# Side-chain changes in a nanobody designed against a DUF6188 family protein

Target, a DUF6188 family protein from Thermocrispum: MDLGVAGQFIAEATGEFALVVRTDGGVEVRVESDFTVSGNRGTVTYSPDTITDSTVFNWLVGKRIIAAVVDDAGALTMTLADGTKISVPPDEEFEAWTLAGPGARKIVSMPGGELTVFSGDK

Starting nanobody, numbered sequentially along the chain: DVQLQASGGGSVQAGGSLRLSCVASQNITNDDLLGWYRQVPGSQRERVALIIGGYTAAAGSVEGRFTISRDNAKNSIYLQMNNLKPEDSAVYYCRAFFTEYYWGQGTQVTVSS

Here is the predicted structure of the unmutated complex.
Amino acid sequence: MDLGVAGQFIAEATGEFALVVRTDGGVEVRVESDFTVSGNRGTVTYSPDTITDSTVFNWLVGKRIIAAVVDDAGALTMTLADGTKISVPPDEEFEAWTLAGPGARKIVSMPGGELTVFSGDK
Amino acid sequence: DVQLQASGGGSVQAGGSLRLSCVASQNITNDDLLGWYRQVPGSQRERVALIIGGYTAAAGSVEGRFTISRDNAKNSIYLQMNNLKPEDSAVYYCRAFFTEYYWGQGTQVTVSS
């Protein structure tokens, strides 16, 4: 499933008890489960419950998203133009991530990786 | 502004029960992701339970003891807590994801041995 954010820029990225990415297209992706950030300098795995510095992801601000897709197992991969990848596997107990977008668009990564999708205007 | 008002906390003996309530200032629908969190001072908030549509889940540490429910007609979310243990002592917060995330102010639960 394509999240439809390719070409948008990250306008805000905060890391307190979650990774929260907001785009210039009015989309918010909130990650509350383990995720990885990988790029030319290696791969780091984060547990949102251990992130206490809201500025740890400020370096993401201004980067362009070239893809954000969910595979058949429910894993989210967001790829940035500089080669950075943010990967969010499904969570077995709770929602791994959510998307809020324009027109009351909402996507929930359900426990186990299935997506619940709500489109607009309600 | 959307507001969530949590209540129902208190002190109980281990093995006891409490029911927490959270009232929203807007309509709750089956499409809303609703949940309860808890926090012990000096620790981060942890996820306790969620409900969306007919789907519910609870953290492994409370599974079988805590049940989340919803009454859309009363704009309310509940947490039924049974067989309480001292390690369940915390401030409990409700959270709602309507189009954005909103938090309640929390309600204290204290379980004594």

All structures and binding outcomes here were computed predictions, and none was measured experimentally.

## 1. Positions 59 and 99

The binder received valine in place of Ala59 (CDR2), which touched target Phe94, and arginine in place of Thr99 (CDR3), which touched target Ala104. It was predicted to bind worse, so the starting sequence remained the baseline. Both contacts persisted, but framework hydrogen bonds to target Glu32 and Glu93 disappeared, suggesting a disturbed fit.

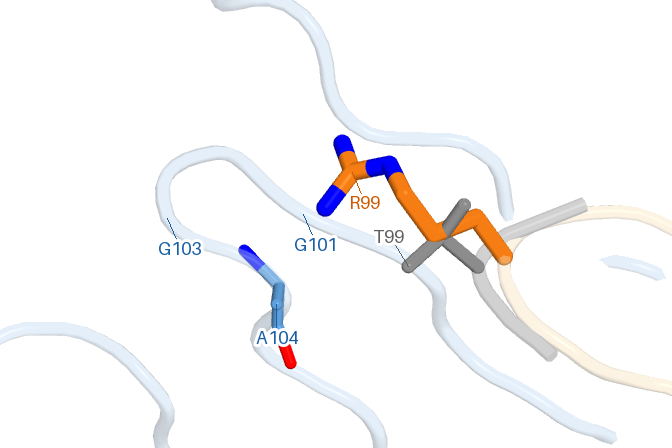
Arginine in place of Thr99 near target Gly101, Gly103 and Ala104, with the old side chain gray, the new one orange and target residues blue. Dashes in these pictures mark polar contacts in a single prediction; only those that persist from model to model count as bonds in the text.

## 2. Positions 95 and 101

In CDR3, lysine replaced Arg95, which formed salt bridges with target Glu32 and Glu95, and arginine replaced Tyr101, which lay against target Arg30 and hydrogen-bonded to Thr98. The modelled hold was essentially unchanged, and the baseline stood. Lys95 bridged only Glu32, while Arg101 retained the tyrosine's partners and paired with target Glu28, so loss and gain may have cancelled.

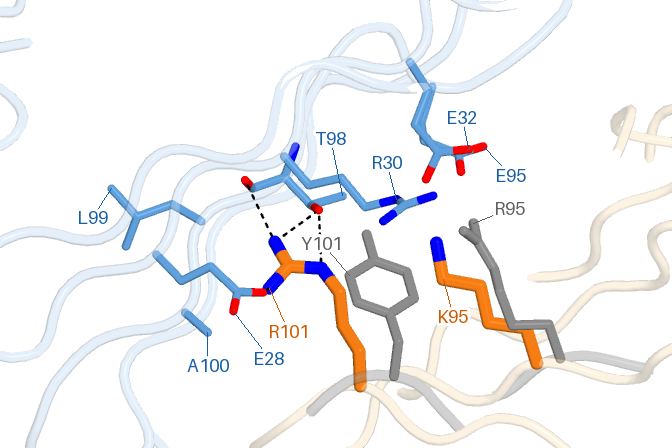
Lysine at 95 and arginine at 101, with target Glu28, Arg30, Glu32, Glu95 and Thr98.

## 3. Position 31

Asparagine was put in place of Asp31 (CDR1), which touched target Phe118 and hydrogen-bonded through its backbone to Lys106. The model indicated little effect on binding, and aspartate stayed. Both contacts survived, presumably because neither required a charge.

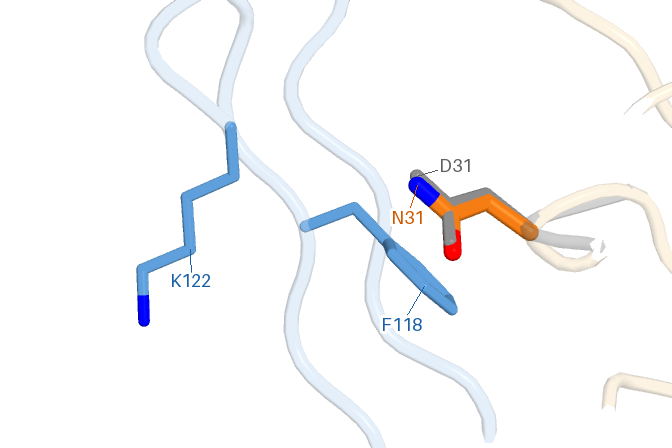
Asparagine in place of Asp31, with target Phe118 and Lys122.

## 4. Positions 55 and 101

Methionine replaced Tyr55 (CDR2), which rested on target Met110 and Pro111, and aspartate replaced Tyr101, the neighbor of target Arg30 and Thr98. The predicted verdict was a large loss, and both changes were dropped. No reliable binding arrangement emerged. Removing two aromatic surfaces was a plausible cause, although their effects could not be separated.

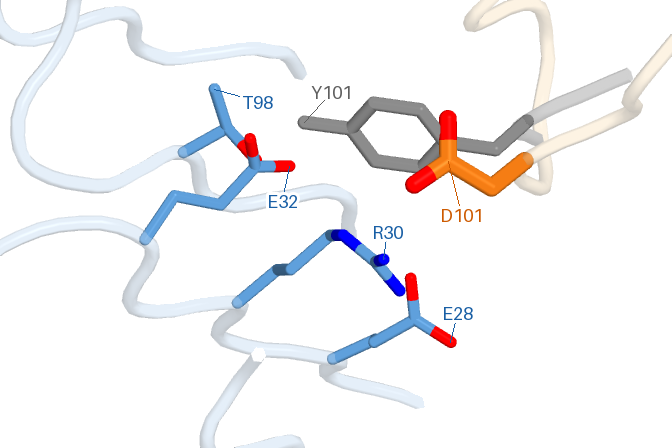
Aspartate in place of Tyr101, with target Glu28, Arg30, Glu32 and Thr98.

## 5. Position 97

The binder was given tyrosine in place of Phe97 (CDR3), which nestled against target Thr98, Ala100 and Lys106. It was expected to bind worse, and phenylalanine was retained. The model could not place this design with confidence. Possibly the site had no room or polar partner for the added hydroxyl.

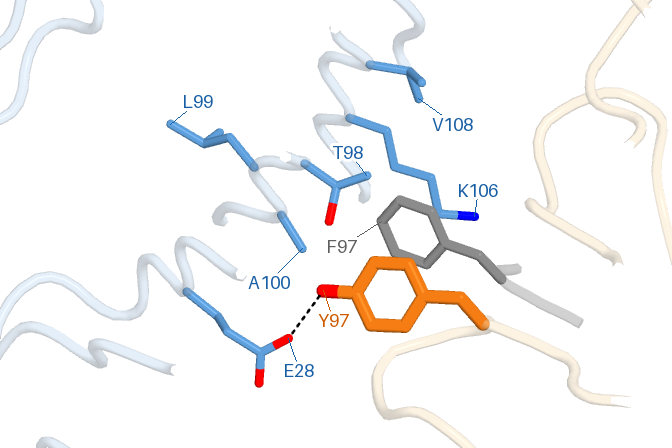
Tyrosine in place of Phe97, with target Thr98, Ala100, Lys106 and Val108.

## 6. Positions 54 and 57

In CDR2, threonine replaced Gly54, which had no consistent target contact, and lysine replaced Ala57, which grazed target Glu93. The predicted hold was about the same, and neither was adopted. Thr54 found no steady partner, and Lys57 leaned on Glu93 without forming a salt bridge, apparently adding little.

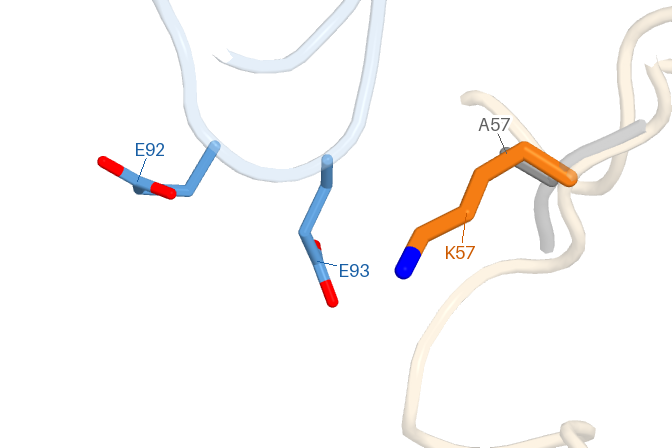
Lysine in place of Ala57, with target Glu92 and Glu93.

## 7. Position 52

Leucine was put in place of Ile52 (CDR2), which contacted target Met110 and Phe118. According to the model, this likely enhanced binding, and the design became the baseline. Leu52 kept both partners and also reached target Val108 and Thr116. Branching one carbon farther from the backbone probably let it cover this largely nonpolar strand surface more fully.

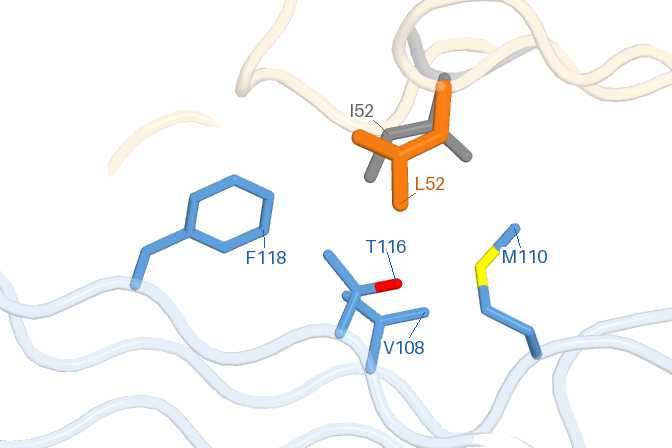
Leucine in place of Ile52, with target Val108, Met110, Thr116 and Phe118.

## 8. Position 101

Tryptophan replaced Tyr101, which lay against target Arg30 and Thr98 and hydrogen-bonded to the latter. The computed verdict was a gain, and the change was carried forward.

Trp101 preserved these interactions, its larger ring perhaps offering more surface to the arginine. In the binder's framework, Trp103 now also touched Arg30 and Arg47 gained a hydrogen bond to target Ser33, while Gln44 lost one to target Asp49.

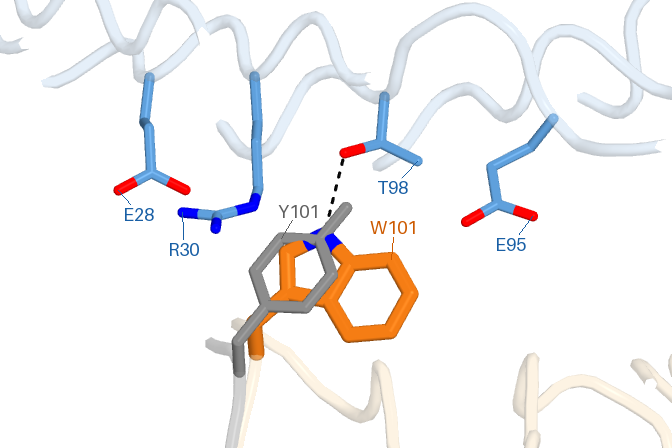
Tryptophan in place of Tyr101, with target Glu28, Arg30, Glu95 and Thr98.

## 9. Positions 55 and 99

The binder received glutamine in place of Tyr55, which covered target Met110 and Pro111, and tyrosine in place of Thr99, beside target Ala104. It was predicted to bind far worse, and the baseline was kept. No dependable complex was obtained. A polar amide may have suited the methionine and proline poorly, but the bulk added at 99 could also have contributed.

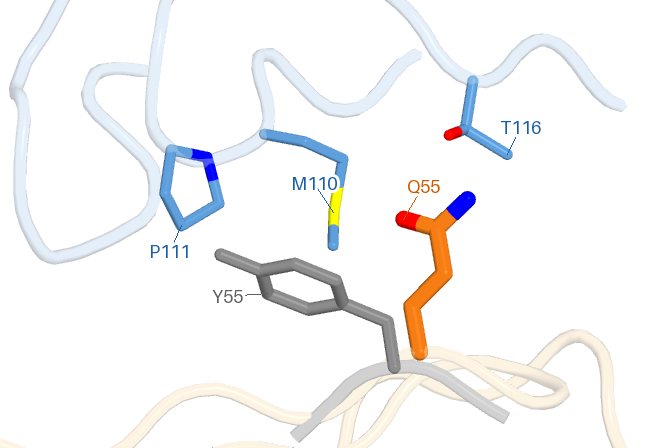
Glutamine in place of Tyr55, with target Met110, Pro111 and Thr116.

## 10. Positions 57 and 98

Histidine replaced Ala57, which only brushed target Glu93, and isoleucine replaced Phe98 (CDR3), whose backbone hydrogen-bonded to target Lys106. The modelled hold was stronger, and both changes entered the baseline.

His57 hydrogen-bonded to Glu93 and settled against it and target Phe94, as suited a polar aromatic ring. Ile98 kept the backbone bond, while binder Thr99 eased away from target Ala104. The new contacts offered a possible explanation, but neither change was tested alone.

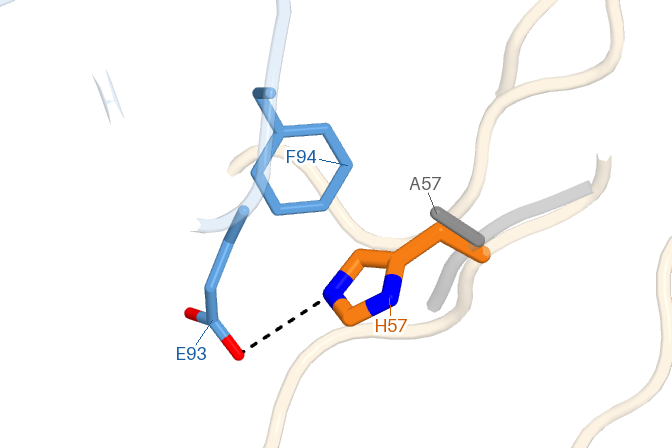
Histidine in place of Ala57, with target Glu93 and Phe94.

## 11. Positions 55 and 95

Phenylalanine replaced Tyr55, over target Met110 and Pro111, and tyrosine replaced Arg95, which paired with target Glu32 and Glu95. The model indicated greatly diminished binding, and both were discarded. Phe55 retained its contacts, but Tyr95 scarcely reached Glu95, and binder Leu33 lost touch with target Val108. The missing salt bridges were the likelier cause, though this was not isolated.

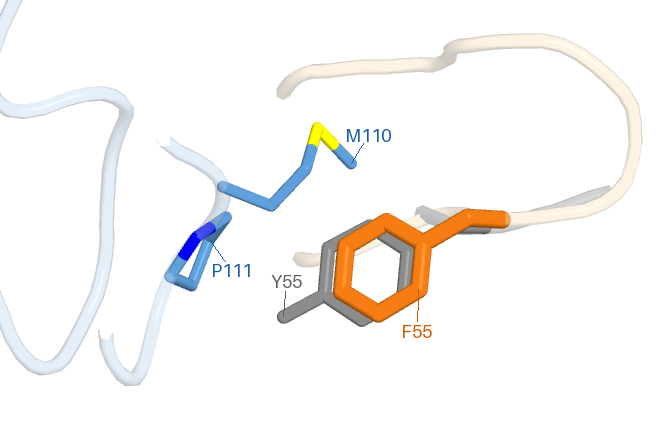
Phenylalanine in place of Tyr55, with target Met110 and Pro111.

## 12. Positions 31 and 33

In CDR1, glutamate replaced Asp31, next to target Lys106 and Phe118, and glutamine replaced Leu33, which contacted target Glu95 and Val108. The predicted verdict was a large loss, leaving the baseline unchanged.

Glu31 kept the aspartate's contacts. Gln33 traded nonpolar packing for a hydrogen bond to Glu95, and binder Arg47 lost its salt bridge to that glutamate. The trade may have been unfavorable, although a cost from Glu31 was not excluded.

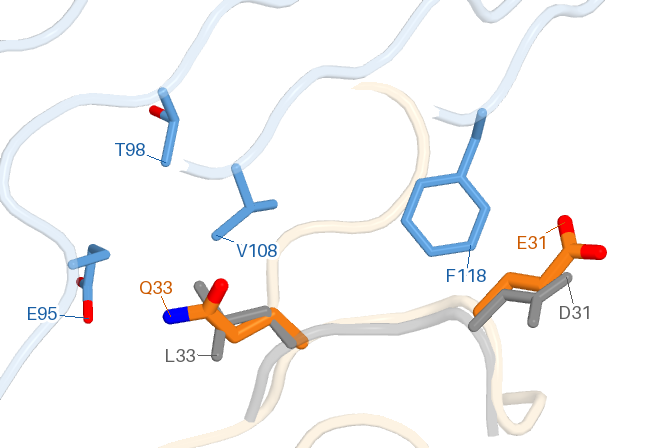
Glutamate at 31 and glutamine at 33, with target Glu95, Thr98, Val108 and Phe118.

## 13. Position 99

The binder was given aspartate in place of Thr99, by now only lightly touching target Ala100 and Ala104. It was expected to bind about as well, and threonine stayed. Asp99 merely skimmed Ala100, consistent with a peripheral position.

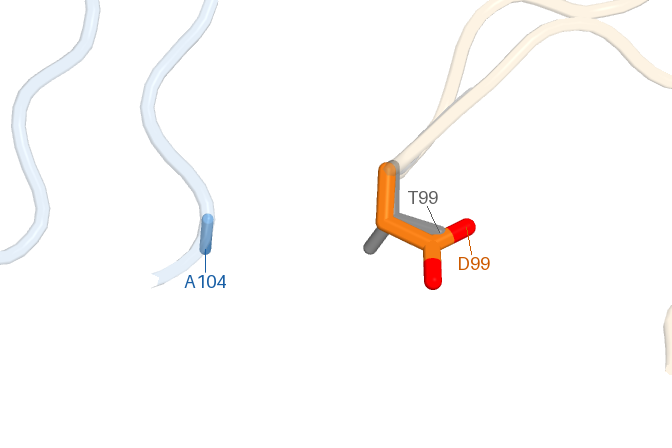
Aspartate in place of Thr99, with target Ala104.

## 14. Positions 97 and 101

Serine replaced both Phe97, which contacted target Thr98, Ala100, Lys106 and Val108, and Trp101, which met target Arg30 and Thr98. The computed hold was much weaker, and the design was set aside.

Ser97 kept only the backbone bond to Lys106, and Ser101 only the contact with Arg30. Binder Arg47 also lost its salt bridge to target Glu32, and binder Glu100 gained one to target Arg22. The serines were probably too small to replace the rings' packing.

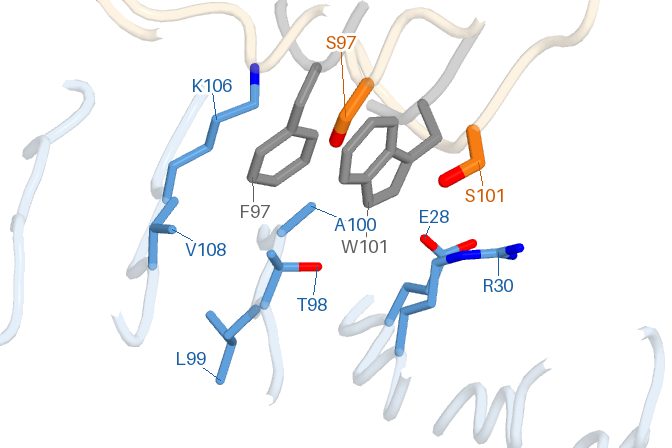
Serines in place of Phe97 and Trp101, with target Arg30, Thr98, Ala100, Lys106 and Val108.

## 15. Position 95

Lysine alone was put in place of Arg95, which bridged target Glu32 and Glu95 while sitting near the like-charged Arg30. The model indicated no appreciable effect on binding, and arginine was retained. Lys95 formed both salt bridges, suggesting that either long, positive side chain could serve.

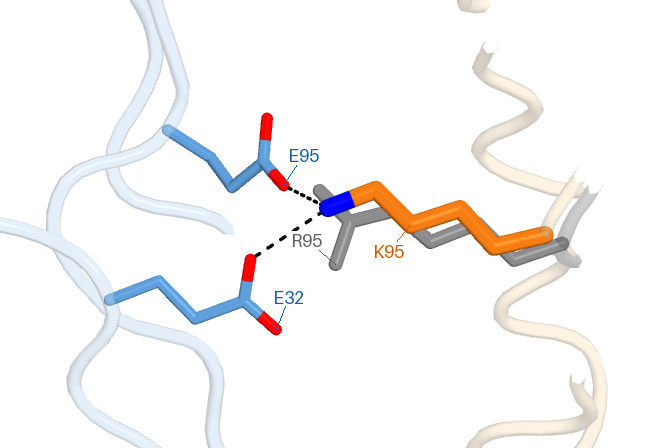
Lysine in place of Arg95, with target Glu32 and Glu95.

## 16. Positions 97 and 99

Leucine replaced Phe97, which lay among target Thr98, Ala100, Lys106 and Val108, and arginine replaced Thr99, at the fringe near target Ala100 and Ala104. The predicted verdict was a gain, and the pair joined the baseline.

Leu97 kept the backbone bond but packed against only Thr98 and Lys106, and Arg99 hardly met Ala100. Binder Arg45 gained a salt bridge to target Glu32, while Arg47 lost one to target Glu95. These contacts did not clearly explain the improvement.

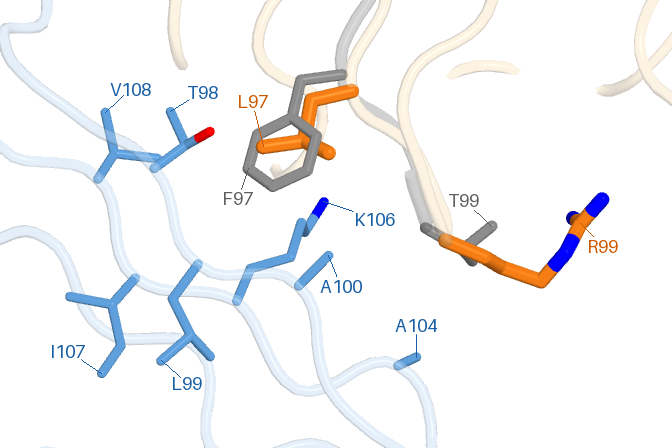
Leucine at 97 and arginine at 99, with target Thr98, Ala100, Ala104, Lys106 and Val108.

## 17. Position 31

The current baseline received asparagine in place of Asp31, still touching target Phe118 and backbone-bonded to Lys106. It was predicted to bind much as before, and aspartate remained. Both contacts were preserved, again suggesting that the charge was dispensable.

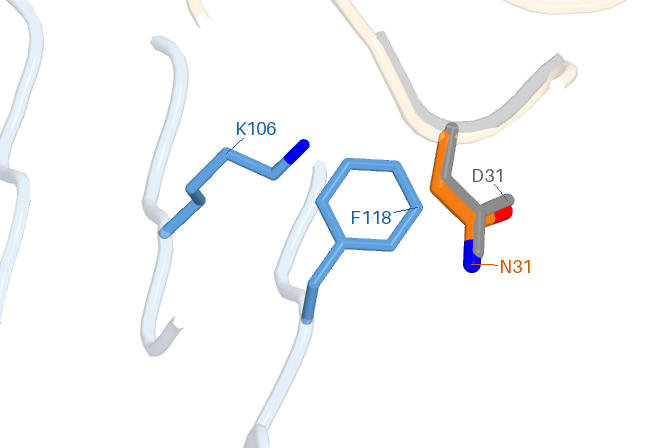
Asparagine in place of Asp31, with target Lys106 and Phe118.

## Final design and target preferences

The best design was design 16: DVQLQASGGGSVQAGGSLRLSCVASQNITNDDLLGWYRQVPGSQRERVALILGGYTHAAGSVEGRFTISRDNAKNSIYLQMNNLKPEDSAVYYCRALIREWYWGQGTQVTVSS

It carried Leu52, His57, Leu97, Ile98, Arg99 and Trp101, had a confidently modelled interface, and was predicted to bind far better than the starting nanobody.

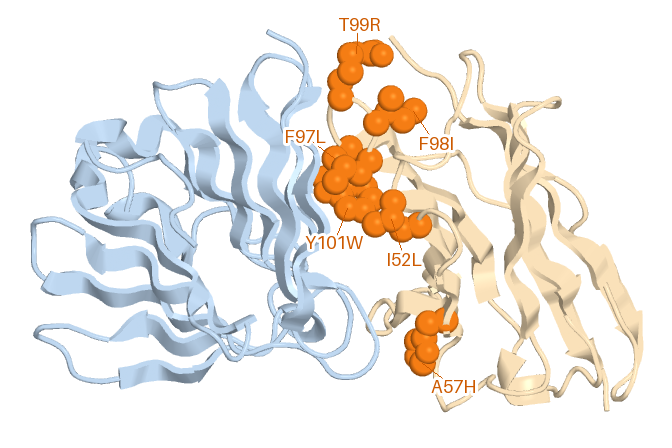
The final complex, with the target pale blue, the binder pale orange and side chains differing from the start as orange spheres.

The predictions favored nonpolar cover for the target's strands: leucine at binder position 52 over target Val108, Met110, Thr116 and Phe118, and leucine or phenylalanine at 97 beside target Thr98 and Lys106. Tryptophan at 101 suited target Arg30 and Thr98. Histidine at 57, against target Glu93 and Phe94, was favored together with Ile98.

The target's acidic patch of Glu32, Asp91 and Glu95 was met by positive binder residues: arginine or lysine at 95, and the unvaried Arg45 and Arg47. Target Lys106 paired with binder Asp32 and bonded to the backbone at 31, 97 and 98. Position 31 tolerated asparagine, and 99 appeared permissive.

The predictions argued against tyrosine at 97. Large predicted losses also accompanied replacement of Tyr55, glutamine at 33, tyrosine at 95, aspartate at 101, and serines at 97 and 101, although each arose in a paired change and no single residue could be assigned the blame.